The target is a phage gp6-like head-tail connector protein from Alphaproteobacteria.

Target sequence: MPALISLETAKRHLLIDYDDRDEDIQAKAEEATDIVVDYLKRPDHGWTFETVPGRVRAAILLTLGVIYEDREGQVDPLSDAVRSLLHRMRDPALA

Starting minibinder: SKAERQKFLRDVLQRIREILEQVKELPEPEARNAVLKPLKRFVLRAKQHFKDKGQDEILRQLKENDDVQEVLRMAAEAEAAEAAAAAQ

Modelled complex:
Amino acid sequence: MPALISLETAKRHLLIDYDDRDEDIQAKAEEATDIVVDYLKRPDHGWTFETVPGRVRAAILLTLGVIYEDREGQVDPLSDAVRSLLHRMRDPALA
Amino acid sequence: SKAERQKFLRDVLQRIREILEQVKELPEPEARNAVLKPLKRFVLRAKQHFKDKGQDEILRQLKENDDVQEVLRMAAEAEAAEAAAAAQ
């Protein structure tokens, strides 16, 4: 799905200041967005860069960091940090 | 360029601030600590990045930033609390 973080934002979180990897970074930003949105069960979220909740944006950034460093795909990208950030958004009826 | 390096630093600091704000809104200490761990790691990686690039003024600005200091302080408190609990 389309990324909810910009390429520039993604590169800043990855501490990358060169342009050689822009296609891969964009793909990883889209993958991180997909992972978080799937966890939330919100495939039709309707969010944009400007309207995405800060908690969701933080979760996408942290997920991006995990999947970018895990070049062999051996780490569960849905970290404890991400689960902790998104807990209340998965159970809105209990809030 | 120097302007681009300053923009890069500002963007990095904004990422730290945004995540720290989310940490502070979490009601449970365990949840806050779970997010603090990768946030602390990002701060340390940012320091190493600027050090490796020889950008000493940028590194100084990062180290002096209030949000960066707050992340490191909160992480140290969480680590001390975990160590105390494990020692029981």
């Amino acid at each position: 799905m389309p990324a909810l973080i910009s390429l520039e934002t993604a590169k800043r979180h990855l501490l990358i200041d060169y342009d050689d990897r822009d296609e891969d970074i964009q793909a990883k930003a889209e993958e991180a967005t997909d992972i978080v949105v799937d966890y939330l069960k919100r495939p039709d979220h309707g969010w944009t860069f400007e309207t995405v909740p800060g908690r969701v944006r933080a979760a996408i950034l942290l997920t991006l960091g995990v999947i970018y460093e895990d070049r062999e795909g051996q780490v569960d990208p849905l970290s404890d940090a991400v689960r902790s950030l998104l807990h209340r958004m998965r159970d809105p009826a209990l809030a | 360029s120097k302007a681009e390096r300053q923009k890069f630093l500002r963007d990095v600091l904004q990422r730290i601030r945004e995540i720290l704000e989310q940490v502070k809104e979490l009601p449970e200490p365990e949840a806050r600590n779970a997010v603090l761990k990768p946030l602390k790691r990002f701060v340390l990686r940012a320091k190493q990045h600027f050090k490796d690039k020889g950008q000493d003024e940028i590194l100084r600005q990062l180290k002096e930033n209030d949000d960066v200091q707050e992340v490191l302080r909160m992480a140290a408190e969480a680590e001390a609390a975990e160590a105390a609990a494990a020692a029981q």

All structures and binding changes here come from a model's prediction of each variant's interface, not from measurement.

We begin with R15H+K53L. In the binder's first helix, Arg15 rests against target Thr9, close to the like-charged Arg57. In its second, Lys53 forms a salt bridge with target Asp17. The predicted effect is negative, so the starting design remains the incumbent. His15 hydrogen-bonds to target His13 and touches Leu61, but Leu53 hardly reaches Asp17, and binder Glu25 loses its salt bridge to target Arg55. The losses may together outweigh the gains, though neither edit can be singled out.

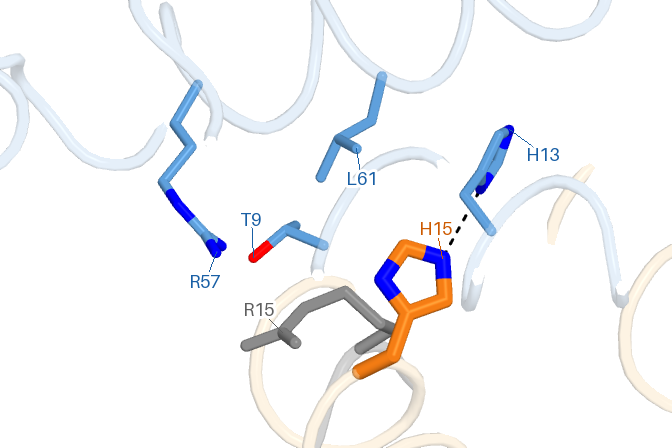
R15H, with the old side chain in gray, the new one in orange, and target Thr9, His13, Arg57 and Leu61 in blue. Dashes in these pictures mark polar contacts in a single prediction; the text follows the consensus of the predictions, so the two can differ.

R15N+H49F changes Arg15 again, along with second-helix His49, which lies against target Leu15. The modelled interface improves, and both edits are carried forward. Asn15 hydrogen-bonds to the backbone of target Thr9, Phe49 covers target Leu15 and Asp17, and binder Ile19 now meets target Ala58 and Leu61. Removing a long, positive side chain near Arg57 may let the first helix settle onto this nonpolar patch.

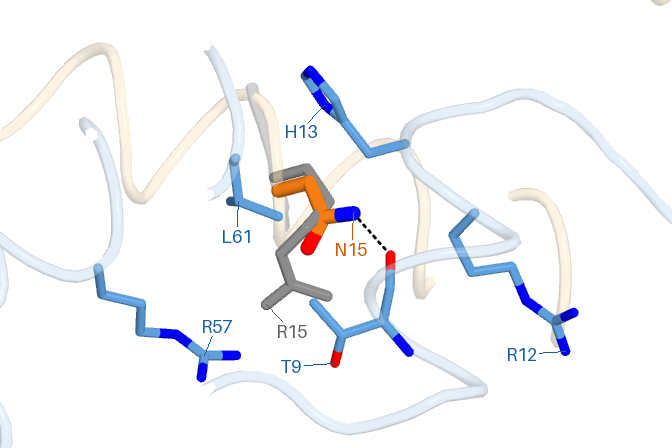
R15N among target Thr9, Arg12, His13, Arg57 and Leu61.

N15A+A34Y replaces the asparagine bonded to target Thr9 and a second-helix alanine touching target Asp80. The pair is expected to reduce affinity and is dropped. Ala15 makes no lasting contact, Tyr34 finds only Asp80, and binder Ile19 loses target Ala58 and Leu61. That lost packing is a plausible cause, and either edit could be behind it.

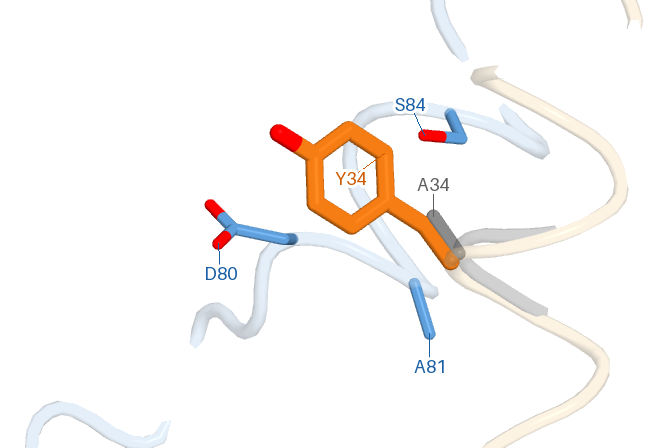
A34Y beside target Asp80, Ala81 and Ser84.

A31E+F42Q alters the second helix, where Ala31 only grazes target Ser84 and Phe42 sits against target His13 and Leu15. This variant is predicted to be beneficial and becomes the incumbent. Glu31 contacts target Ser84, hydrogen-bonds to His87 and pairs with Arg88. Gln42 bonds to the backbone of His13, while binder Ile19 extends its packing to target Leu62. The longer reach at position 31 probably helps by engaging more of the target's helix, although the two edits are not tested separately.

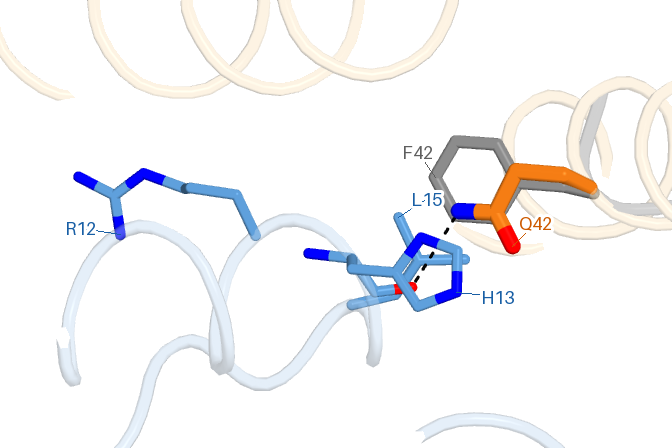
F42Q with target Arg12, His13 and Leu15.

E31D+K53D shortens the glutamate that spans target Ser84, His87 and Arg88, and reverses the charge of the lysine paired with target Asp17. The predicted effect is neutral, so the incumbent stays. Asp31 bonds to Ser84 and His87 but gives up Arg88, and Asp53 faces a like charge. New salt bridges may compensate: binder Glu28 takes over target Arg88, and binder Arg5 picks up target Asp17.

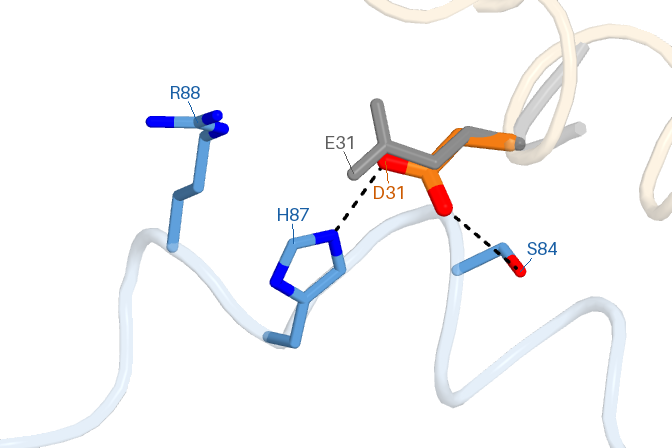
E31D facing target Ser84, His87 and Arg88.

In N15T+E25Q, the outgoing Asn15 contacts the target's Thr9 backbone and Leu61, while first-helix Glu25 pairs with target Arg55. The modelled interface holds steady, and neither edit is kept. Thr15 retains Leu61 without the backbone bond, and Gln25 hydrogen-bonds to Arg55. Neither the original bond nor the salt bridge seems essential.

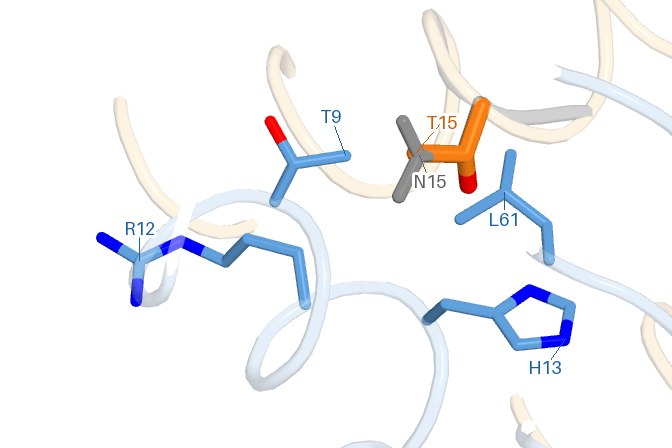
N15T near target Thr9, Arg12, His13 and Leu61.

Next comes R41N+F49H. In the second helix, Arg41 brushes target Glu69, and Phe49 lies across target Leu15 and Asp17. Expected affinity is about the same, leaving the incumbent in place. Asn41 has no stable partner, and His49 keeps only Leu15. Either ring appears adequate at position 49, which hints that R15N mattered more in the earlier gain.

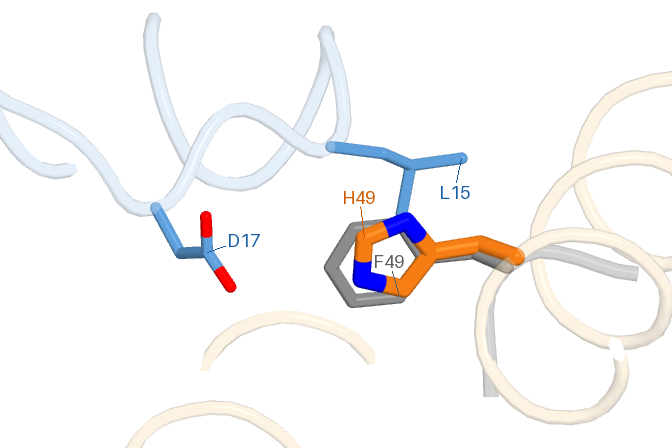
F49H alongside target Leu15 and Asp17.

D11G+R41K removes a first-helix aspartate that pairs with target Arg12 but sits near the negative Glu8, and swaps the arginine skimming target Glu69. The variant is predicted to be neutral and is set aside. Gly11 scarcely meets Arg12, and Lys41 remains marginal. Losing an attraction and a repulsion together may roughly cancel out.

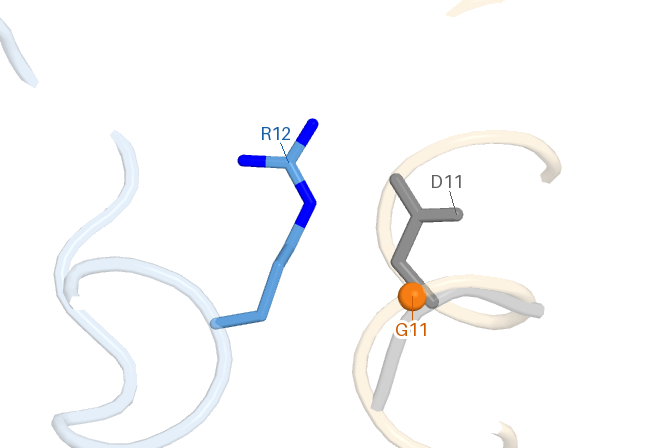
D11G next to target Arg12.

N15Q+K47M lengthens the amide by target Thr9 and Leu61, and replaces a second-helix lysine with no consistent target contact. The modelled interface neither improves nor deteriorates, so the incumbent stands. Gln15 bonds to the backbones of target Thr9 and His13, but packing is lost elsewhere, including binder Ile19 against target Leu62. The extra bonding may come at some cost to the fit nearby.

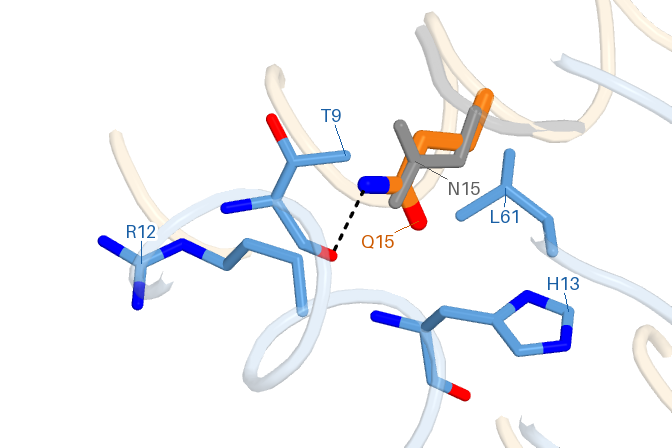
N15Q amid target Thr9, Arg12, His13 and Leu61.

Q42N+F49Y edits the glutamine bonded to target His13 and the ring over target Leu15 and Asp17. Predicted binding changes little, and the pair is not adopted. The shorter Asn42 only grazes target His13 and Leu62, while Tyr49 keeps Leu15 and hydrogen-bonds to Asp17. One bond may offset the other, or both may be minor.

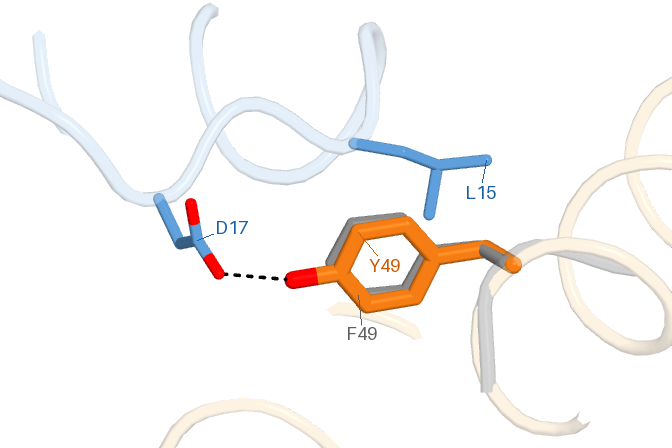
F49Y with target Leu15 and Asp17.

With Q22E+P38A, both helices change. Gln22 nestles against target Gly54, Arg55 and Ala58, hydrogen-bonding to Arg55, and Pro38 touches target Leu62 and Ala81. The predicted effect is neutral, and the incumbent is retained. Glu22 keeps a bond to the Arg55 backbone and adds a salt bridge but leaves Ala58, while Ala38 holds only Leu62. Better charge pairing may balance the thinner packing.

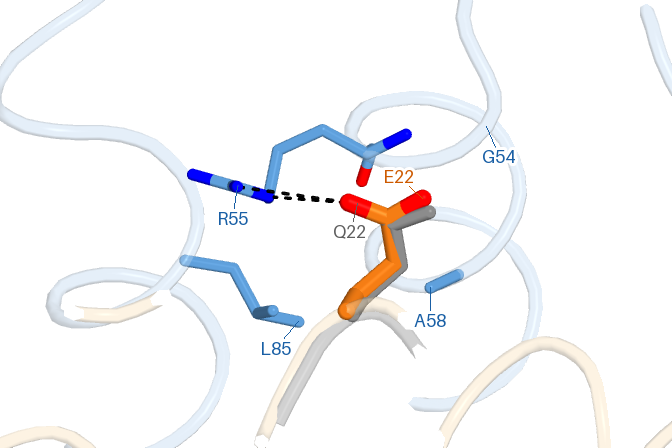
Q22E among target Gly54, Arg55, Ala58 and Leu85.

E18V+P27K replaces a first-helix glutamate paired with target Arg57 and a loop proline resting on target Arg88. It is expected to leave affinity much as it was, and is not carried forward. Val18 lies against target Arg57 and Ala58, Lys27 finds no steady partner, and binder Leu26 loses target Leu85. Nonpolar contact at position 18 can apparently stand in for the salt bridge.

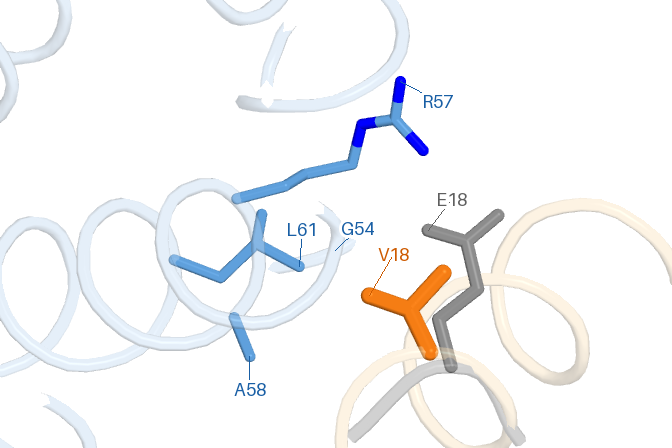
E18V near target Gly54, Arg57, Ala58 and Leu61.

E25Q+E31M removes the charges that pair with target Arg55 and Arg88, respectively. The modelled interface is comparable, so the incumbent continues. Gln25 makes no lasting contact, but Met31 still leans on target Ser84 and His87. Since glutamate, aspartate and methionine all reach those residues, occupying the site probably matters more than charge.

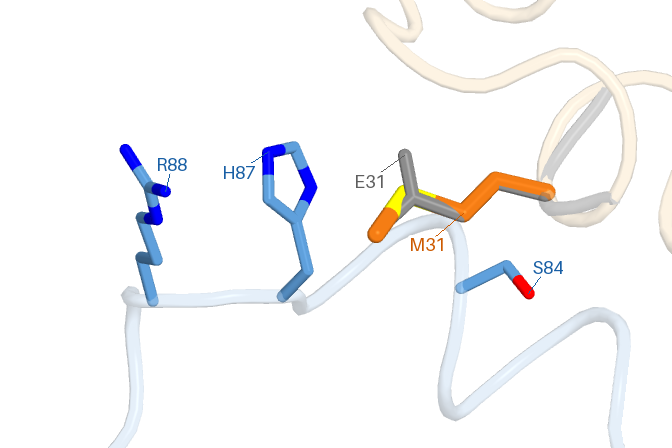
E31M beside target Ser84, His87 and Arg88.

Q42F+R45K restores phenylalanine in place of the glutamine bonded to target His13, and changes the second-helix arginine paired with target Glu69. This is predicted to be neutral, and the incumbent is unchanged. Phe42 contacts target His13 and Leu15, and Lys45 preserves the salt bridge. The tolerated reversal suggests that A31E supplied most of the benefit of A31E+F42Q.

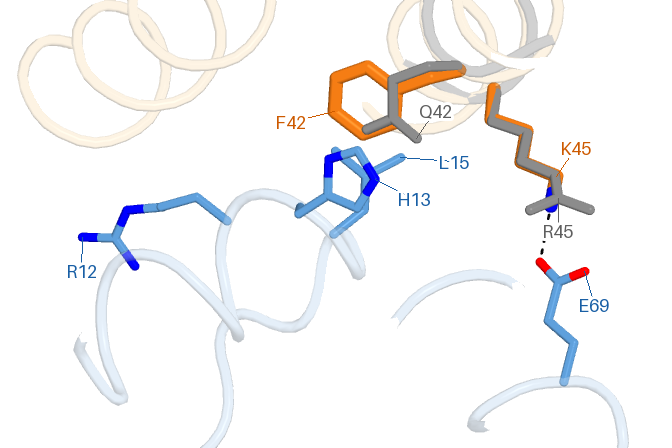
Q42F+R45K with target Arg12, His13, Leu15 and Glu69.

Q22E+E25Q exchanges the amide hydrogen-bonded to target Arg55 and the acid paired with it. Expected affinity hardly moves, and the swap is not kept. Glu22 now supplies the salt bridge while keeping the packing and backbone bond, and Gln25 makes only glancing contact. Arg55 seems to accept an acid from either position.

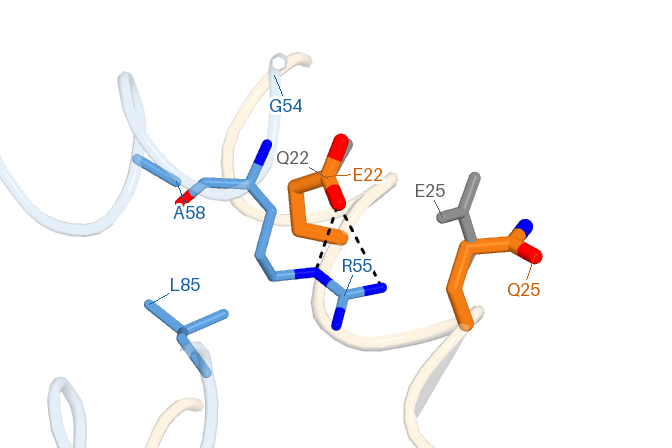
Q22E+E25Q around target Gly54, Arg55, Ala58 and Leu85.

E18W+I19Y changes neighbors in the first helix: Glu18 pairs with target Arg57, and Ile19 fits against target Ala58, Leu61 and Leu62. The modelled interface deteriorates sharply, and the variant is dropped. Trp18 lies on Arg57 without a salt bridge, while Tyr19 keeps the patch and bonds to target His13. Along the helix, binder Val12 loses target Arg12, Asn15 loses Leu61, and Gln22 loses a bond to Arg55. Because valine was tolerated at position 18, bulk is a likelier cause than lost charge: one or both rings may push the helix out of place.

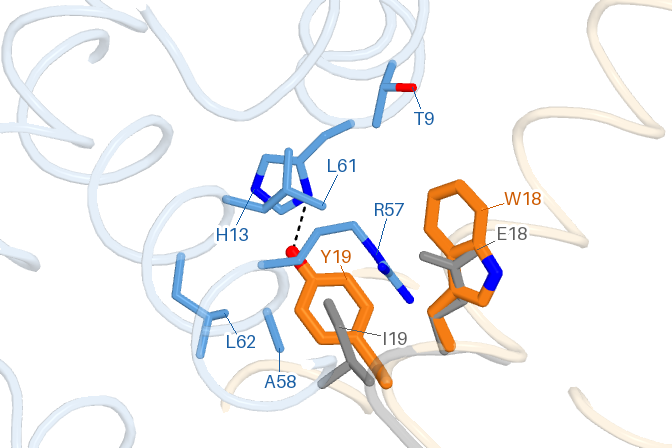
E18W+I19Y among target Thr9, His13, Arg57, Ala58, Leu61 and Leu62.

The best design overall carries R15N+A31E+F42Q+H49F. Its interface is confidently modelled and is predicted to be far better than the starting one.

Final sequence: SKAERQKFLRDVLQNIREILEQVKELPEPEERNAVLKPLKRQVLRAKQFFKDKGQDEILRQLKENDDVQEVLRMAAEAEAAEAAAAAQ

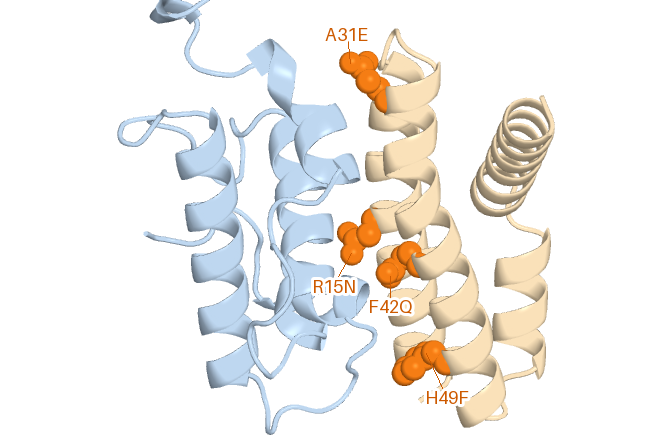
The whole final complex, with the target in pale blue, the binder in pale orange and the side chains that differ from the start as orange spheres.

The predictions favor a binder whose first helix sits snugly on the target, with Ile19 against target Ala58, Leu61 and Leu62. Nearby, binder position 15 does best with a modest, uncharged polar side chain such as asparagine, threonine or glutamine. Position 31 favors a side chain long enough to engage target Ser84 and His87. Binder Phe8, Val12, Ala46 and a ring at position 49 surround target Leu15, and Val35 covers target Ala81 and Leu85, though of these only position 49 is varied.

Acids or amides at binder positions 22 and 25 suit target Arg55, and a basic residue at 45 suits target Glu69, but individual salt bridges often look replaceable. Because the edits come in pairs, the warnings do too: the predictions disfavor R15H+K53L, N15A+A34Y and, above all, large aromatic rings at both 18 and 19.